Editing a minibinder against general stress protein 26

The target was general stress protein 26 (GSP26), or possibly one domain of it.

Target sequence: MNKTELEQNIVKALKNNPFCSFSTVENGKPKSRYMALFNDGMNIHLATNRRTHKVEELENNPNVSLLLGYEAGGSKEVVEIEGTCEVTKNENLREEVWNDELKAWFDGPNDPNYVILDITPVRIEYTGKDHEHQVWEQ

The site considered here included the target's strand residues Phe19, Arg33 to Ala36 and Ala47 to Asn49, loop residues Arg51 and Thr52, and helix residues His53, Lys54, Glu101 and Lys103 to Trp105. The binder was a 67-residue miniprotein.

Starting sequence: MKRIRIFLPEPQRDEDGRLVRPEALVDIRDGDRETVYRYPPEEADEVLRRLLELARKNGGEIIIISV

Folding the sequences together gives this model.
């Protein structure tokens, strides 16, 4: 599989699996929680409140891992993402990610506590339907 | 079909720098109808336990999400 085909499969898998296990490092130890994932092609984002503990730990250690695609009874495709995370108030990213479900948490896309977790993938492991394992590297 | 989403925010720093847990949110969608409940943190664990038990008995879908 060439890199363009692999990226297309990854993008499709991100769209099909909009929730991920998102892992951060706190004092040398892993912390994980299940979060909504938003993507524009290979550009991967999450939304959070700037005051949460995960934001504090990301400012200390930007290394992250995301895992998505698991299904009860066996996975049809799995994506594991290793990379770094920048916490940003970038206006364009906040508007792009914004949706009605976020109204439960924020007063709109200009809420000062609404921030974006901007993921830069370094390595992505993709496992397809036929258990083909492919590695994408930046 | 009913879908129950439980949002359990991580602890946050308040204005005094203390770690506090925000209110939990339970979102119940039944067809086109959506109902949202908020629970203070001291009640959220009991509400979560009841909802998980109910889903186990009735086969409803529960997703627990952090923000």
């Amino acid at each position: 599989m060439n890199k363009t085909e692999l990226e297309q499969n990854i993008v499709k898998a991100l769209k099909n699996n909009p929730f991920c296990s998102f892992s951060t490092v706190e004092n040398g130890k892993p912390k994980s929680r299940y979060m909504a994932l938003f993507n524009d092609g290979m550009n991967i984002h999450l939304a959070t409140n700037r005051r949460t503990h995960k934001v504090e730990e990301l400012e200390n250690n930007p290394n992250v891992s995301l895992l998505l695609g698991y299904e009860a009874g066996g996975s049809k495709e799995v994506v594991e993402i290793e990379g770094t995370c920048e916490v940003t108030k970038n206006e364009n990213l906040r508007e792009e990610v914004w949706n009605d479900e976020l109204k439960a948490w924020f007063d709109g896309p200009n809420d000062p506590n609404y921030v974006i977790l901007d993921i830069t993938p370094v390595r992505i492991e993709y496992t397809g339907k036929d258990h083909e394992h492919q590695v994408w590297e930046q | 079909m009913k879908r129950i989403r439980i949002f359990l925010p991580e602890p946050q720093r308040d204005e005094d720098g203390r770690l506090v847990r925000p209110e939990a949110l339970v979102d119940i969608r039944d067809g086109d109808r959506e109902t949202v409940y908020r629970y203070p943190p001291e009640e959220a664990d009991e509400v979560l336990r009841r909802l998980l038990e109910l889903a186990r008995k009735n086969g409803g879908e529960i997703i627990i999400i952090s923000v």

All structures and binding changes were computed, and none was measured in the lab. A script edited the binder, and each mutant was made from, and compared with, the best design so far.

The first mutant combined the loop edits E10Q and P11R with the strand edit R38Q. The starting design had no reliable placement on the target, so the old residues had no known partners. Predicted binding after these edits was weaker. The mutant was also unplaced, and no single edit could be blamed.

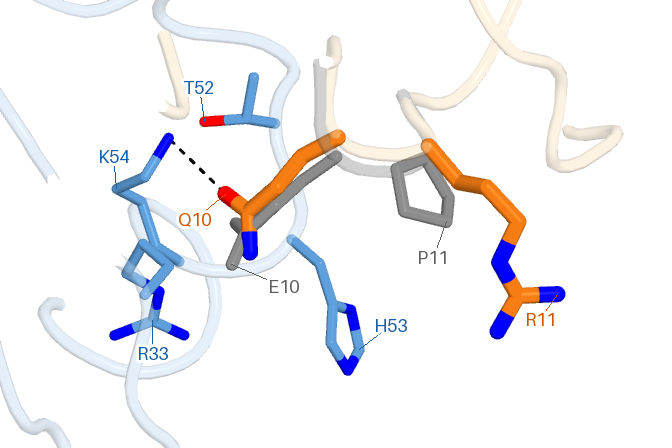
E10Q and P11R near target Arg33, Thr52, His53 and Lys54, with old side chains gray, new ones orange and target residues blue. In every panel, a dashed line is a polar contact in that particular model; the text counts only contacts that most of the models share.

I63L changed the branching of a strand isoleucine with no known partners. With it applied, predicted binding was roughly maintained. Leu63 lay against the target's Phe19 and Tyr34, natural company for a hydrophobic side chain, but the edit was not kept.

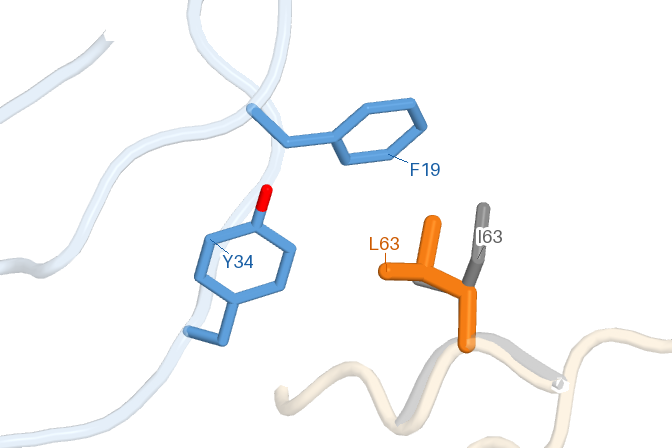
I63L with target Phe19 and Tyr34.

R5W, L19H and V67R altered two strand residues and the binder's C-terminal valine, none with established contacts. Upon these edits, the complex was predicted to form less readily. No dependable arrangement emerged to explain why.

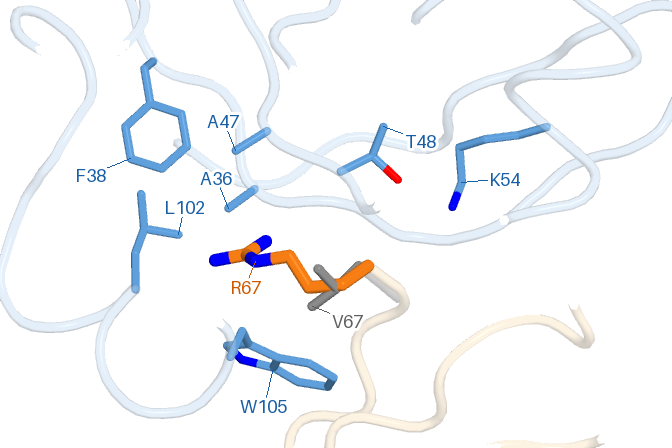
V67R near target Ala36, Thr48, Lys54 and Trp105.

E10A trimmed the still unplaced Glu10 to a methyl group. Binding after this edit was predicted to be weaker. The mutant had no clear pose, though the result hinted that the glutamate was useful.

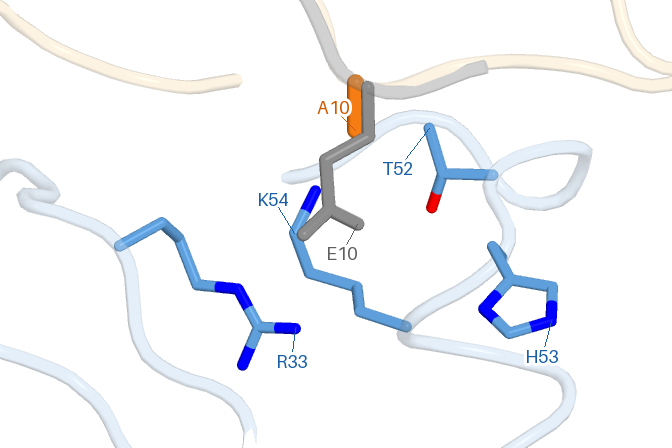
E10A near target Arg33, Thr52, His53 and Lys54.

R38E reversed the charge of the binder's Arg38, whose partners were also unknown. With it applied, predicted binding was reduced. Again there were no trustworthy contacts to interpret.

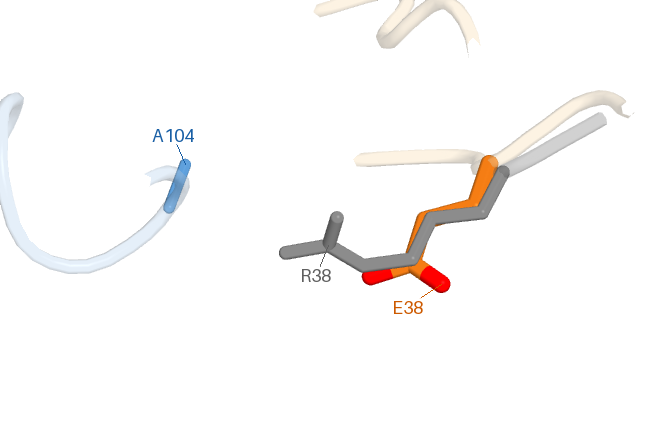
R38E near target Ala104.

P22Q replaced a loop proline with no assigned contacts. Upon this edit, the complex was predicted to form more readily, and the mutant became the best design so far. The binder now had a defined pose, yet Gln22 made no consistent contact. Proline restricts the backbone, so its removal may have helped indirectly by letting the loop adjust.

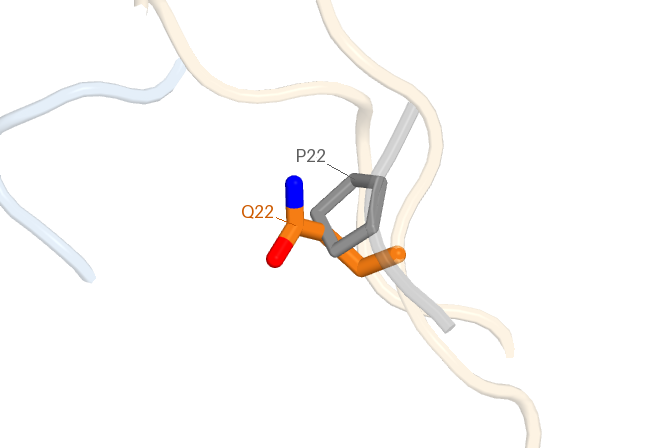
P22Q, with no target residue close enough to draw.

E23G removed a loop side chain that only grazed the target's Trp105. Predicted binding afterwards was about the same. Gly23 had no lasting contact, and the binder's Arg29 lost a salt bridge to target Glu101, suggesting that neither interaction mattered much. The edit was dropped.

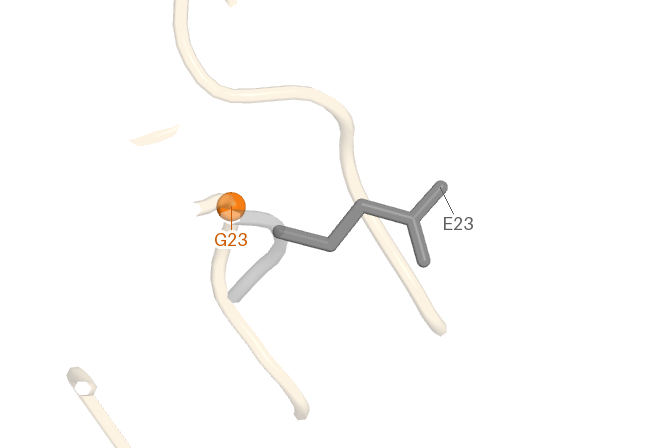
E23G, with no target residue close enough to draw.

E10A, R13K and E15R came next. Glu10 had formed salt bridges with the target's Arg33 and Lys54, rested against Thr52 and Lys54, and hydrogen-bonded to the Lys54 backbone. Arg13 had hydrogen-bonded with target Arg51 and formed a salt bridge with Glu56, while Glu15 had no regular partner. With these edits applied, predicted binding was greatly reduced. The pose became uncertain. Removing acids and adding a base probably suited this positively charged patch poorly, although the edits' effects could not be separated.

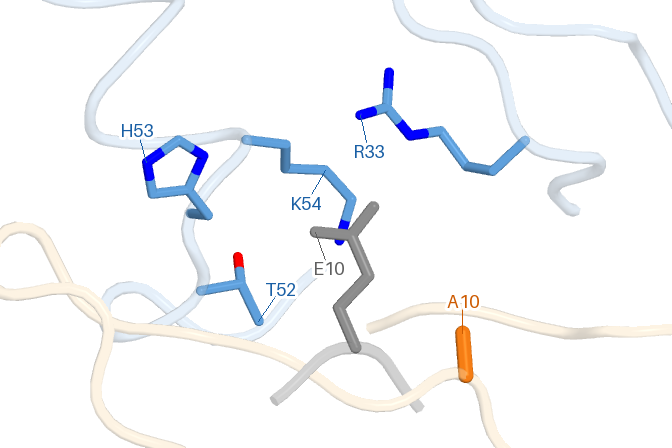
E10A laid onto the earlier design's pose, near target Arg33, Thr52, His53 and Lys54.

E10S alone replaced the same glutamate, the partner of target Arg33 and Lys54. Upon this edit, the complex was predicted to form less readily. The binder lost its defined placement. Serine can hydrogen-bond, but it presumably lacked the reach and negative charge needed here.

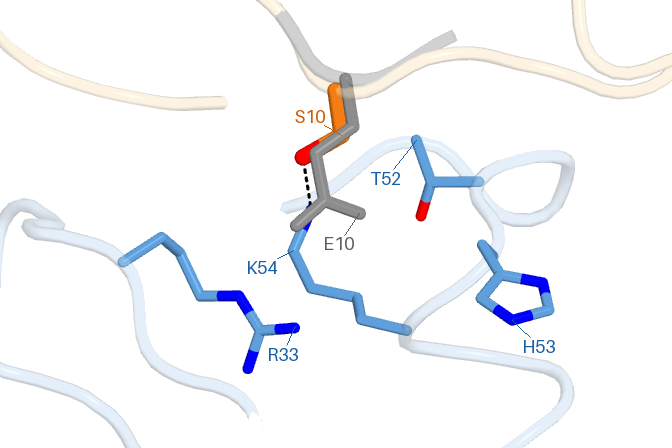
E10S near target Arg33, Thr52, His53 and Lys54.

Another mutant paired E10A, which removed those salt bridges, with R38L. Arg38 had leaned on the target's Ala104 and hydrogen-bonded to its backbone. Predicted binding after the pair was far weaker. No reliable pose remained. Neither new side chain could make the old polar interactions, so both losses may have contributed.

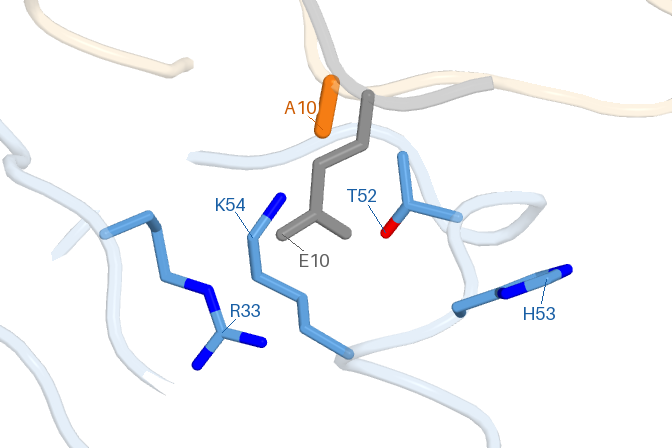
E10A near target Arg33, Thr52, His53 and Lys54.

V67E altered the terminal valine, which had rested on the target's Trp105 and hydrogen-bonded through its backbone to Lys54. With it applied, predicted binding was sharply reduced. The mutant could not be placed with confidence. A charged side chain was probably a poor substitute against the tryptophan ring, even with a lysine nearby.

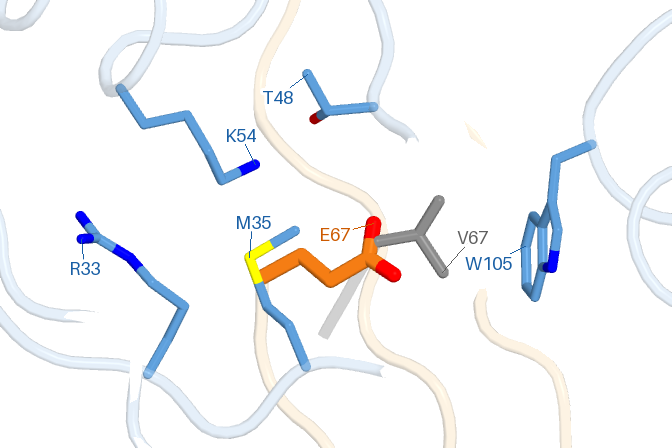
V67E laid onto the earlier design's pose, near target Arg33, Met35, Thr48, Lys54 and Trp105.

D27K and S66D were made together. Asp27 had no persistent contact, while Ser66 lay against the target's Arg33 and paired backbone to backbone with Tyr34. Upon these edits, the complex was predicted to form far more readily, and both were carried forward. Lys27 formed a salt bridge with target Glu101, and Asp66 kept the serine's contacts while adding a salt bridge to Lys54. Each new charge thus met an opposite one, a plausible reason for the gain. Elsewhere, the binder's Arg5 and Phe7 settled on target Phe19, with Arg5 leaving Glu101. Glu10 gave up its bridge to Arg33 and its packing against Lys54, but gained a hydrogen bond to the His53 backbone.

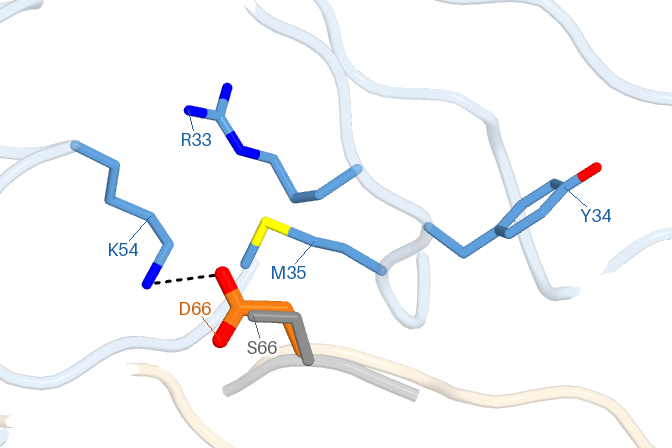
S66D with target Arg33, Tyr34, Met35 and Lys54.

Q12V, Y37R and I63L changed three strand residues. Gln12 had touched the target's Asn49 and Arg51 and hydrogen-bonded to Asn49, whereas Tyr37 and Ile63 had no stable contacts. Predicted binding after these edits was stronger, and this mutant became the best design so far. Val12 kept the packing without the hydrogen bond, Arg37 found no steady partner, and Leu63 met target Phe19 and Tyr34. Valine's preference for strands and the added hydrophobic contact may have helped, but I63L alone had made little difference earlier, so the credit stayed with the group.

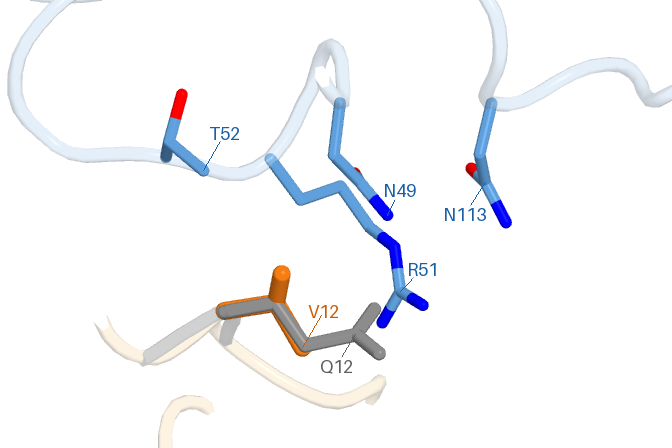
Q12V near target Asn49, Arg51 and Thr52.

D66N neutralized the aspartate that touched the target's Arg33 and Tyr34 and formed a salt bridge with Lys54. With it applied, predicted binding was reduced. Asn66 kept the packing and backbone pairing but offered Lys54 only a hydrogen bond. Because the two side chains are nearly the same shape, the charge itself appeared to matter.

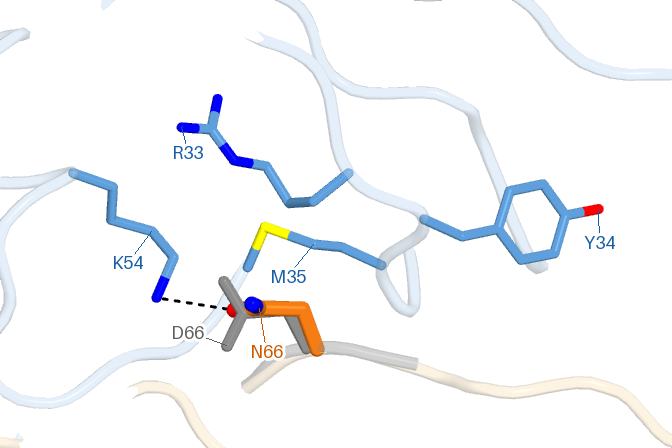
D66N with target Arg33, Tyr34, Met35 and Lys54.

V67Y enlarged the valine that sat on target Trp105 and made backbone hydrogen bonds to Thr48 and Lys54. Upon this edit, the complex was predicted to form less readily. Tyr67 kept those interactions and also reached the target's Ala36, Ala47 and Leu102. The added contacts did not explain the loss, though the ring may have been too bulky for the space.

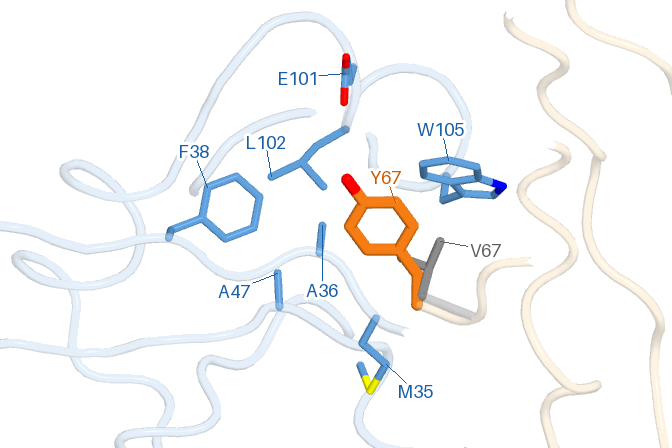
V67Y near target Ala36, Ala47, Leu102 and Trp105.

D14E, L25W and D66W formed one mutant. Asp14 had brushed the target's Arg51, Leu25 had rested on Trp105, and Asp66 had held Lys54 in a salt bridge. Predicted binding after these edits was far weaker. Glu14 gained a salt bridge to Arg51, and Trp25 spread across Glu101, Ala104 and Trp105, but Trp66 lost the bridge to Lys54. The binder's Phe7 also left target Phe19, Lys27 stopped packing against Glu101, and Val67 lost its bond to Thr48. The missing charge probably hurt, as with D66N, and the large rings may have displaced their neighbors.

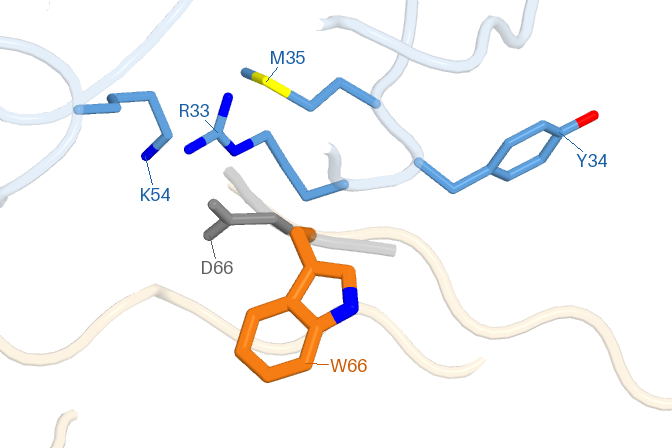
D66W with target Arg33, Tyr34, Met35 and Lys54.

K27V replaced the lysine that lay against target Glu101 and formed a salt bridge with it. With this edit applied, predicted binding was about maintained, and the lysine was retained. Val27 scarcely reached Glu101, so the bridge seemed dispensable. The earlier paired gain may therefore have owed more to Asp66, or to removing Asp27 from beside a target acid.

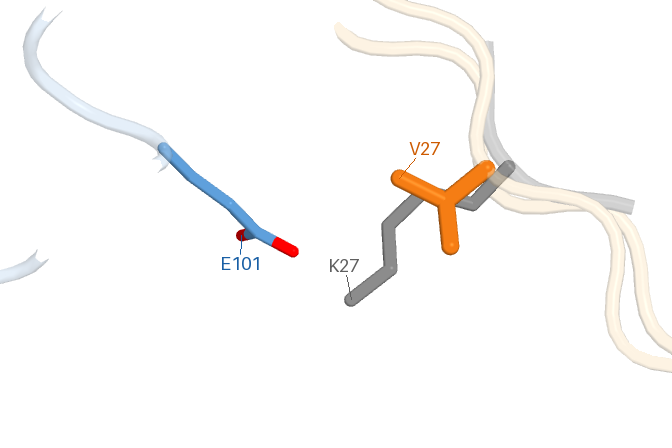
K27V with target Glu101.

The best design overall carried Q12V, P22Q, D27K, Y37R, I63L and S66D. It was predicted to bind far better than the start, with a confidently modelled interface.

Final sequence: MKRIRIFLPEPVRDEDGRLVRQEALVKIRDGDRETVRRYPPEEADEVLRRLLELARKNGGEILIIDV

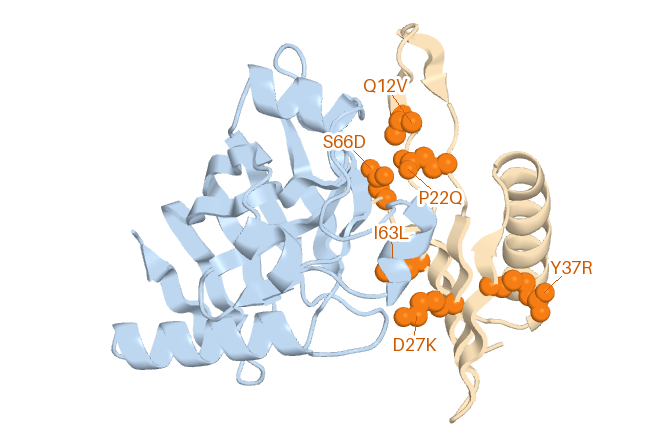
The final complex, with the target pale blue, the binder pale orange and side chains that differ from the start as orange spheres.

The predictions favored a binder with acidic side chains at positions 10 and 66, both facing the target's Lys54, and with backbone pairing from Asp66 to target Tyr34 and from Arg13 to target Arg51. They favored a compact hydrophobic residue at position 67, where valine did better than glutamate or tyrosine.

In the final model, the target's Trp105 was covered by the binder's Phe7, Pro9, Gln22, Leu25 and Val67, and its Phe19 by Arg5, Phe7, Leu63 and Ile65. This largely hydrophobic packing looked worth preserving, although most of it was not tested singly. Glutamine was preferred to proline at position 22, every mutant lacking Arg38 fared worse, and positions 23 and 27 tolerated change. The predictions argued against removing either acid, putting a charge at position 67, or adding bulky aromatic rings at the C-terminal end simply to touch more of the target.